The surface in question runs across several strands of the target and onto the helical turns and loops beside them, mixing nonpolar side chains with charged and polar ones. The target is the autoproteolytic subunit of translesion DNA polymerase V from Allomuricauda, or possibly one domain of it, and its partner is a 68-residue minibinder. Every structure and binding outcome here is a computer prediction, and none has been measured.

Target sequence: MTSLKLLPNINCGFPSPAEDFTELRISLDEHFIRDREATFFVRANGHSMEQDGISDGDLLIVDRSIEPYDGCVAVCYVDSEFTVKRVVKKADKVLLVGNRTIEVEEGSELYVWGIVTYAVKKIS

Starting binder: HLTREEALAAARRDGVVADDDPVVDEGDDPDAVPLRLRLYGDYVVIRFRSPDGRFYARVFPIFTIDLR

Predicted structure:
């Protein structure tokens, strides 16, 4: 269990919720916002990315300092529009996956504006 | 539909940031710790604490993307 240090250490002196909230907030906030000048907040409107856990109305945290990678969810500029897709790299092409899949051939320019790192949901 | 100023005023009213917190638009201290955030219309208001213990607010716009 030594790998479970993502949360505050818990021992016999279990901290009060108020004290835990302060430490937990600092830790989680640093995780969500790594580079403030490259971090953007984007509201998703629509349903095409529900397979990737993104629902209508979710707040997306987008980081423009991260290089695109296979499997990332990204804000892309495609067909003269910004949208959100999962990037899947193949040997000779890149697929932009949502409820619709767009093929981008190798050698074509794919404009990835930024990487979606988190989706924040309002649970009522 | 809130303006930036209305979002900040709401955050002050809710106690998310203090009335006298300076508002920083960019180039803030990278070592400052985000303490609280709350959404107000098309804005996220975040309170930060500098390493020297001073507080300030940032107001980030929320952009909207239609999922295709």
């Amino acid at each position: 269990m030594t790998s479970l240090k993502l949360l505050p250490n818990i021992n016999c002196g279990f901290p009060s919720p108020a004290e835990d909230f302060t430490e937990l907030r600092i830790s989680l906030d640093e995780h969500f916002i790594r580079d403030r000048e490259a971090t953007f907040f984007v509201r998703a409107n629509g349903h095409s990315m529900e397979q990737d856990g993104i629902s209508d109305g979710d707040l997306l945290i987008v980081d423009r300092s991260i290089e695109p990678y296979d499997g990332c969810v990204a804000v892309c500029y495609v067909d003269s529009e910004f949208t959100v897709k999962r990037v899947v790299k193949k040997a000779d092409k890149v697929l932009l996956v949502g409820n619709r899949t767009i093929e981008v051939e190798e050698g074509s320019e794919l404009y990835v504006w930024g990487i979606v790192t988190y989706a924040v949901k309002k649970i009522s | 539909h809130l303006t930036r100023e209305e979002a900040l005023a709401a955050a002050r009213r809710d106690g998310v940031v203090a009335d006298d917190d300076p508002v920083v638009d960019e180039g803030d201290d990278p070592d400052a710790v985000p303490l609280r955030l709350r959404l107000y219309g098309d804005y996220v208001v975040i309170r930060f604490r500098s390493p020297d213990g001073r507080f300030y607010a940032r107001v980030f716009p929320i952009f909207t993307i239609d999922l295709r």

Each mutant is built on the best design so far and compared with it. At first that is the starting binder, which the calculation cannot place on the target with confidence.

What happens with F48I+L67K?

Prediction: The calculation disfavors this mutant. The binder trades an aromatic ring in its second strand for a branched side chain, and a loop leucine near its C terminus for a charged lysine. Neither version docks reliably, so contacts cannot explain the result.

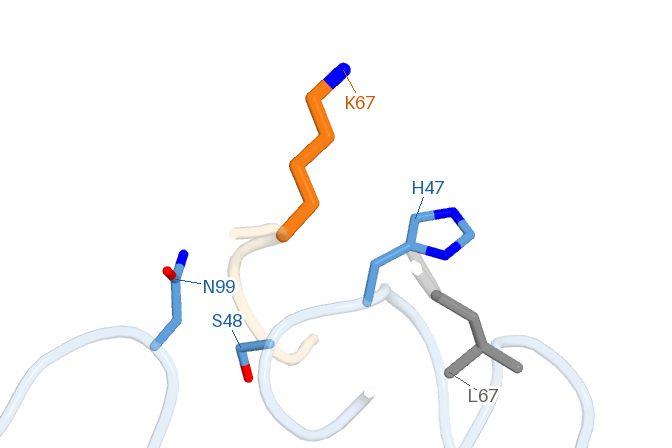
L67K near target His47, Ser48 and Asn99, with the old binder laid onto the new pose, the old side chain in gray, the new in orange and target residues in blue. These views use one predicted model apiece and draw its polar contacts as dashes; the description keeps to bonds found in a majority of the models.

How does R36K+F63V+L67V fare?

Prediction: It is expected to bind more weakly. Binder position 36, in the first strand, keeps its positive charge, while position 63 in the fourth strand and loop position 67 become smaller and beta-branched. The placement is still uncertain and offers no explanation, and the starting binder stays.

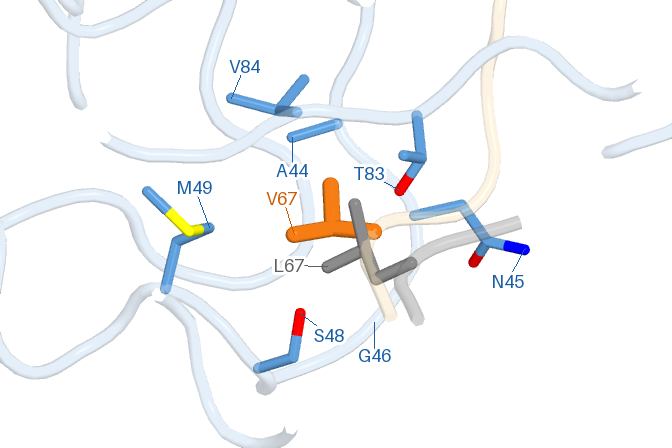
L67V with target Ala44, Asn45, Gly46, Ser48, Met49, Thr83 and Val84.

What does Y56F+F60Y do?

Prediction: The pair is expected to enhance affinity, and it becomes the best design so far. In effect, a hydroxyl group moves from one ring to another in the binder's third strand, and a credible complex appears. Binder Tyr60 rests against target Phe41, a natural pairing of aromatic rings, while binder Phe56 makes no consistent contact. The Tyr60 contact may contribute, but the two changes cannot be separated.

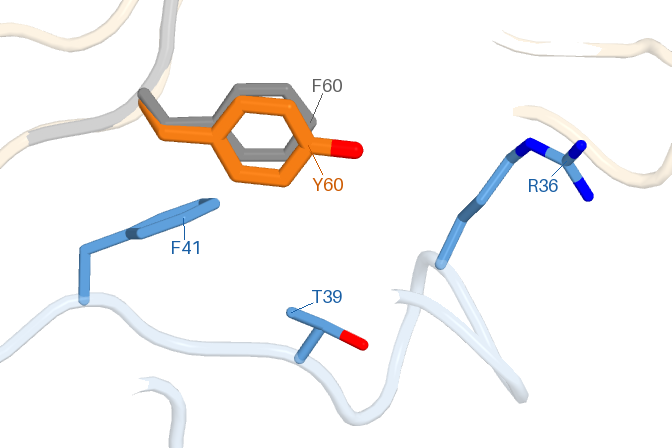
F60Y with target Arg36, Thr39 and Phe41.

What follows from P34K+V44M+I62E?

Prediction: Much weaker binding is expected, and the complex is no longer placed reliably. Beforehand, binder Pro34 in the first strand lies against target Leu28 and Asp29, and binder Val44 in the second strand meets target Phe41. Binder Ile62, in a loop, nestles among target Phe41, Val42, Arg43 and Leu59. A carboxylate in that largely nonpolar setting is a plausible cost, even with an arginine nearby, though either of the other changes could also be responsible.

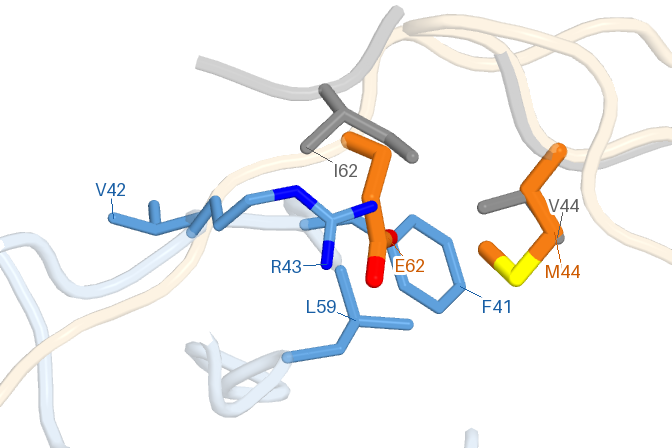
I62E and V44M with target Phe41, Val42, Arg43 and Leu59, the mutant laid onto the earlier design's pose.

Where does E26Q+L39M+I62V leave the design?

Prediction: These changes are expected to be harmless but bring no clear gain, and they are not kept. Binder loop residue 26 still grazes target Glu37, and Met39 in the first strand meets target Leu59 as the leucine does. Binder Val62 keeps the same neighbors as isoleucine, suggesting that a slightly smaller branched side chain also fits. Target Arg43 gains a hydrogen bond from the backbone of binder Gly41 and a salt bridge with binder Asp42, without net benefit.

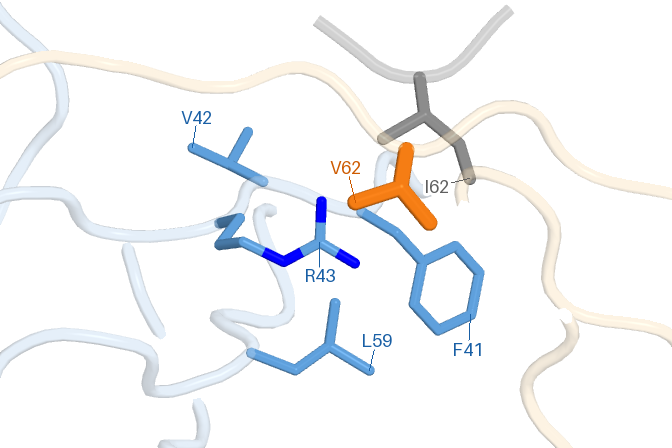
I62V with target Phe41, Val42, Arg43 and Leu59.

What is the effect of D19P+V33Y+L39V?

Prediction: This mutant is predicted to bind more tightly and is carried forward. Binder loop position 19 has no lasting target contact before or after. In the binder's first strand, Tyr33 newly brushes target Glu30, while the shorter Val39 trades packing against target Leu59 for light contact with it and Arg43. Elsewhere, binder Arg68 settles against target Glu81. These small shifts do not single out a cause.

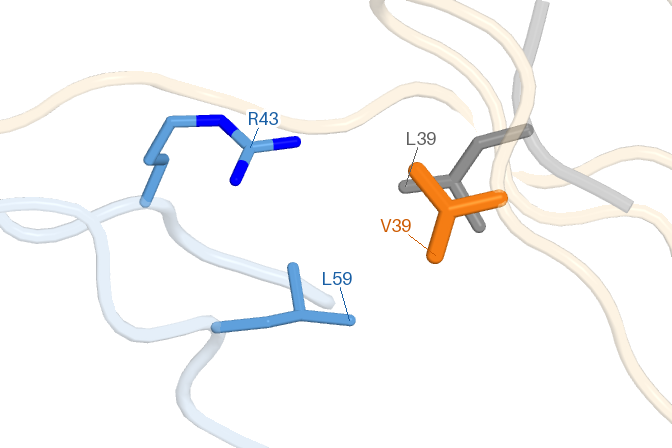
L39V with target Arg43 and Leu59.

How does the binder respond to E26Y+L35D+S50T?

Prediction: The calculation favors the mutant, which becomes the best design so far. Binder Tyr26 only skims target Glu37, as the glutamate did, and binder strand positions 35 and 50 remain without regular target contact. Binder Arg58, however, now lies along target Arg36. Removing a negative charge near Glu37 might help, but E26Q also removed it in a mutant that gained nothing, so the reason stays open.

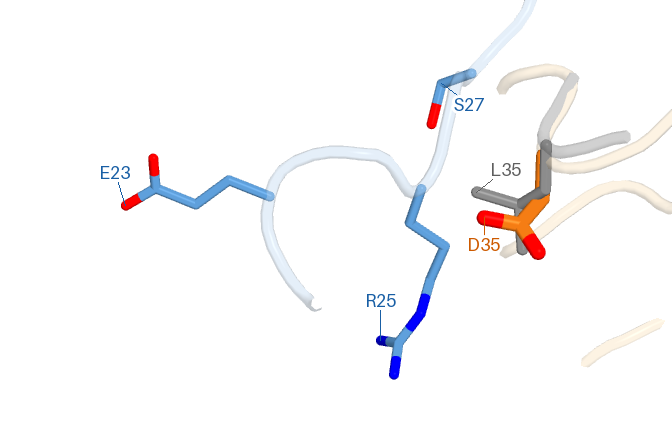
L35D with target Glu23, Arg25 and Ser27.

What about L67F alone?

Prediction: Affinity is expected to fall sharply. Binder Leu67 sits among target Ala44, Asn45, Gly46, Met49 and Val84, and its backbone hydrogen-bonds to that of Asn45. Phenylalanine keeps all of this and also reaches target Ser48 and Ile54, but neighboring binder Arg68 loses its backbone hydrogen bond to target Thr83. The rigid ring may fit poorly enough to displace the binder's tail. Touching more of the target need not mean fitting it better.

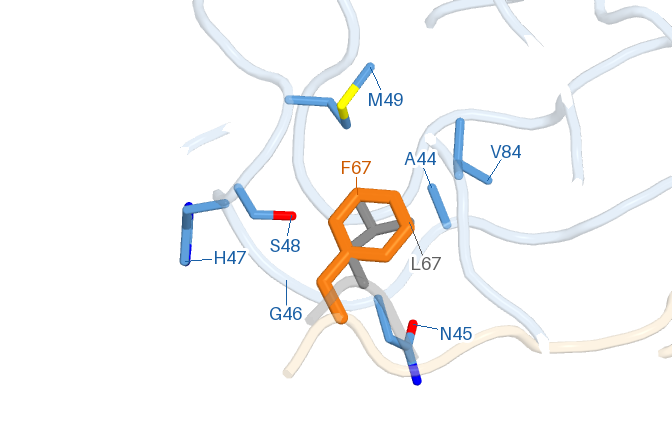
L67F with target Ala44, Asn45, Gly46, His47, Ser48, Met49 and Val84.

What comes of R58N+Y60F+F63N?

Prediction: The calculation strongly disfavors this combination. Binder Arg58, in the third strand, forms a salt bridge with target Glu37 and lies against target Arg36 despite their like charges. The short, neutral asparagine does neither, and binder Gly27 also loses its backbone hydrogen bond to Glu37. Binder Phe60 still meets target Phe41, binder Asn63 keeps the backbone pairing with target Phe41 and Arg43, and binder Asp66 gains a backbone hydrogen bond to target Thr83. Losing the hold on Glu37 is a likely cost, though it is not isolated.

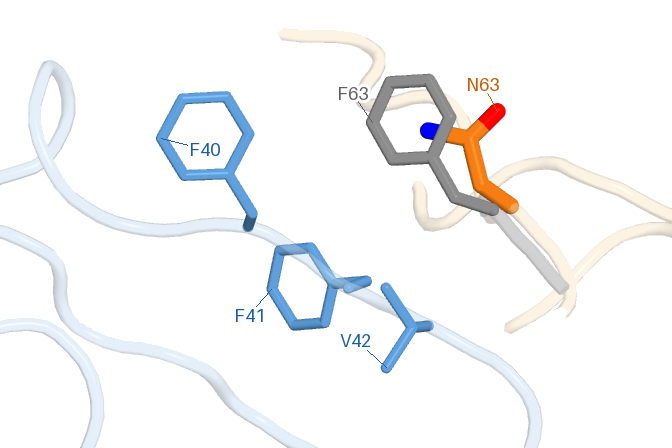
F63N with target Phe40, Phe41 and Val42.

What does the calculation make of E5D+L37M?

Prediction: The pair is predicted to be helpful and is kept. Binder position 5, in the first helix, has no regular target contact either way. In the first strand, binder Leu37 lies against target Leu28, whereas the more flexible methionine meets target Phe32. Binder Phe48 now also contacts target Ile33, and binder Phe56 contacts target Arg36. A snugger fit along this helical part of the target could explain the gain.

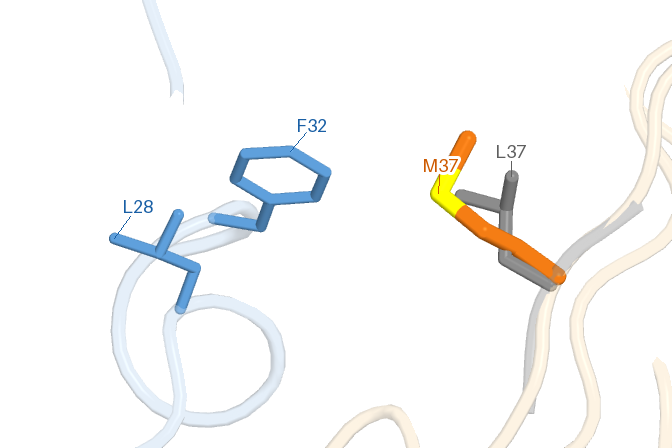
L37M with target Leu28 and Phe32.

How does R36Q+M37F+Y60R compare?

Prediction: It is expected to bind far more weakly. Binder residue 36 gives up a faint contact with target Asp29, and binder Phe37 meets target Val120 in place of Phe32. Binder Arg60 stays against target Phe41 and adds a hydrogen bond to the backbone of target Thr39, while binder Gly41 and Asp42 form polar links to target Arg43. Yet binder Pro34 leaves target Asp29, and binder Phe56 leaves target Arg36. The new polar bonds apparently cannot make up for looser packing along the helical region.

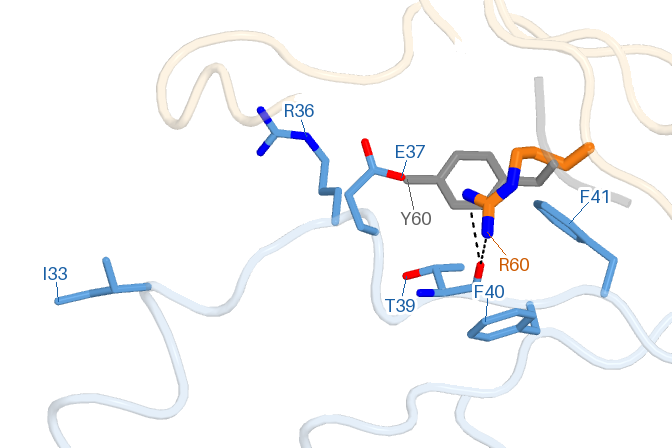
Y60R with target Ile33, Arg36, Glu37, Thr39, Phe40 and Phe41.

What happens on making D25Y+P34L+P61A?

Prediction: A large reduction in affinity is expected. Binder loop residue 25 loses its light touch on target Glu37, and binder Leu34 keeps target Asp29 but loses Glu30. Binder Ala61, in the third strand, grazes target Phe41 as the proline does. Binder Asp28 gains a salt bridge with target Arg36, but binder Phe48 and Phe56 come away from target Ile33 and Arg36, respectively. Replacing two prolines may relax the backbone that positions those rings, although no single change can be blamed.

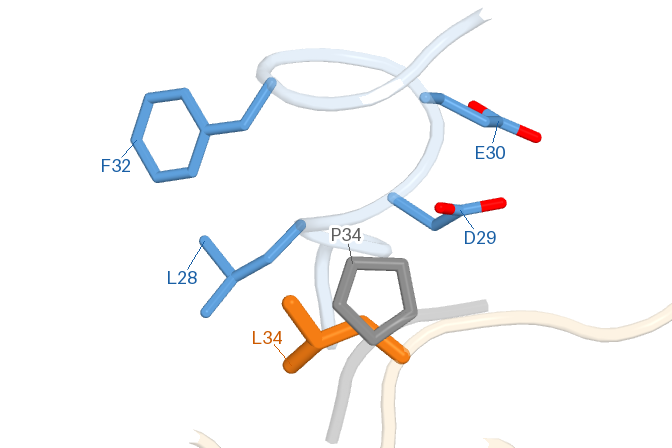
P34L with target Leu28, Asp29, Glu30 and Phe32.

What does D52S do by itself?

Prediction: Tighter binding is predicted, and this becomes the best design so far. The change removes a negative charge from a binder loop, where neither aspartate nor serine consistently touches the target. Contacts do not explain the gain, which might reflect loop shape or overall charge.

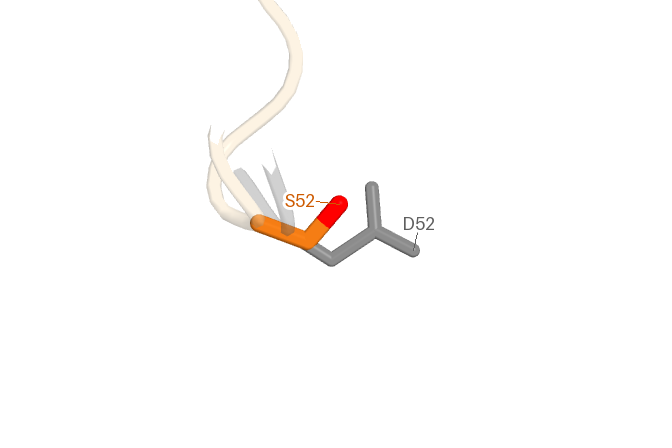
D52S, with no target residue close enough to be drawn.

How does G27Y+I46M turn out?

Prediction: The mutant is strongly disfavored by the calculation. Binder Gly27, in a loop, uses its backbone to hydrogen-bond with target Arg36 and Glu37, and tyrosine keeps only the link to Glu37. In the binder's second strand, Ile46 sits firmly against target Phe41, which methionine merely brushes. The binder shifts, with its Phe48 leaving target Ile33 and Arg36 and its Phe56 leaving Arg36. The loop may need glycine's small size and flexibility, or Phe41 may need the branched isoleucine.

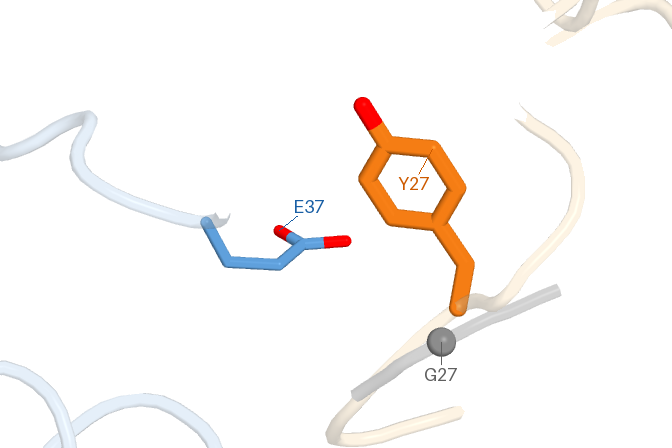
G27Y with target Glu37, the old binder laid onto the new pose.

What results from R36T+F56W?

Prediction: These changes are predicted to be very harmful. Binder position 36 has no stable target contact before or after, but the bulkier binder Trp56 only skims target Arg36, where phenylalanine lies closely. That arginine also loses its hydrogen bonds to the backbones of binder Gly27 and Asp28 and its packing with binder Arg58, while gaining a bond to the backbone of binder Ala32. The larger ring may disturb the arrangement around it, though a folding effect of the threonine cannot be excluded.

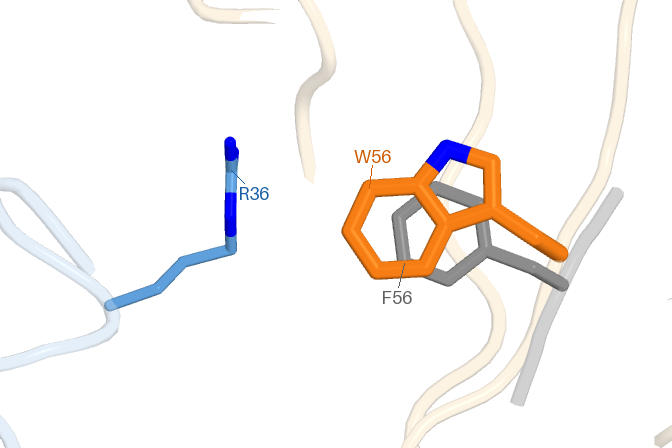
F56W with target Arg36.

What is the outcome of I62F?

Prediction: Binding is expected to be much weaker. Binder Ile62 fits among target Phe41, Val42, Arg43 and Leu59, and with phenylalanine the calculation no longer settles on a complex. Since valine keeps these contacts and the glutamate mutant also fails to dock, the site seems to call for a compact nonpolar side chain.

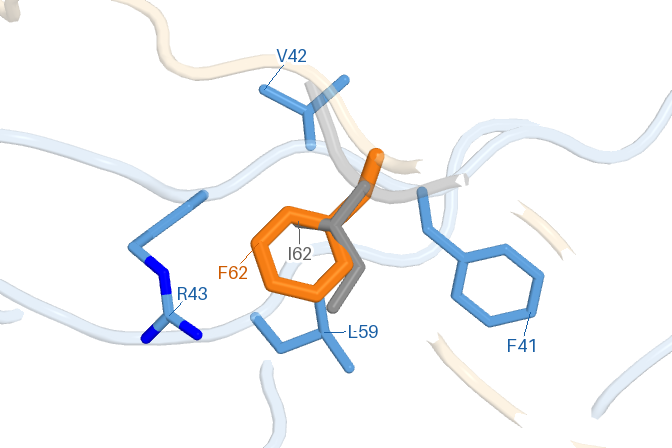
I62F with target Phe41, Val42, Arg43 and Leu59.

The best design overall carries Y56F+F60Y, D19P+V33Y+L39V, E26Y+L35D+S50T, E5D+L37M and D52S. It is predicted to bind far more tightly than the starting binder, with a confidently modelled interface.

Final binder: HLTRDEALAAARRDGVVAPDDPVVDYGDDPDAYPDRMRVYGDYVVIRFRTPSGRFFARVYPIFTIDLR

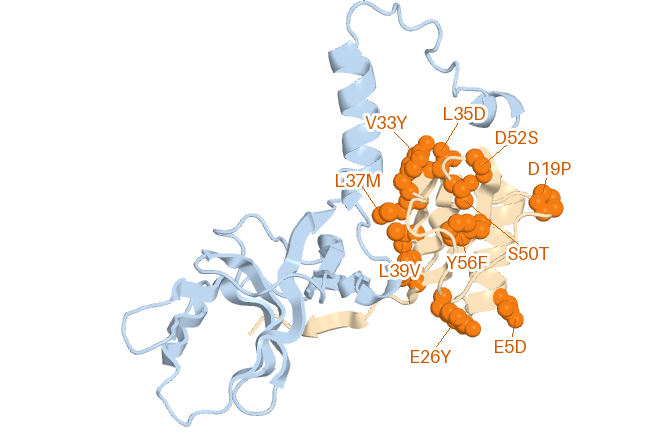
The whole final complex, with the target in pale blue, the binder in pale orange and side chains that differ from the start as orange spheres.

The predictions favor a binder that pairs with the target's strand and fits closely on either side. Binder Phe63, Ile65 and Leu67 make backbone hydrogen bonds along target Phe41, Arg43 and Asn45, and binder Asp66 also hydrogen-bonds to Asn45. Binder Ile65 lies against target Val42, Val75, Phe82 and Thr83, though it is never varied. Binder Val44, Ile46, Tyr60 and Ile62 cover target Phe41. The clearest preferences are for aliphatic side chains at binder positions 62 and 67, isoleucine (or perhaps valine) and leucine respectively, since phenylalanine alone is strongly disfavored at either.

On the target's helical side, the favored design sets binder Pro34 against Asp29, binder Phe48 against Ile33, and both Phe48 and Phe56 against Arg36. The backbone of binder Gly27, Asp28 and Asp29 hydrogen-bonds to target Arg36, while binder Arg58 forms a salt bridge with target Glu37. Although the evidence here comes from combined changes, the predictions favor keeping this glycine, proline and arginine, avoiding extra bulk at binder positions 27 and 56, and preserving the close packing over adding salt bridges at its expense.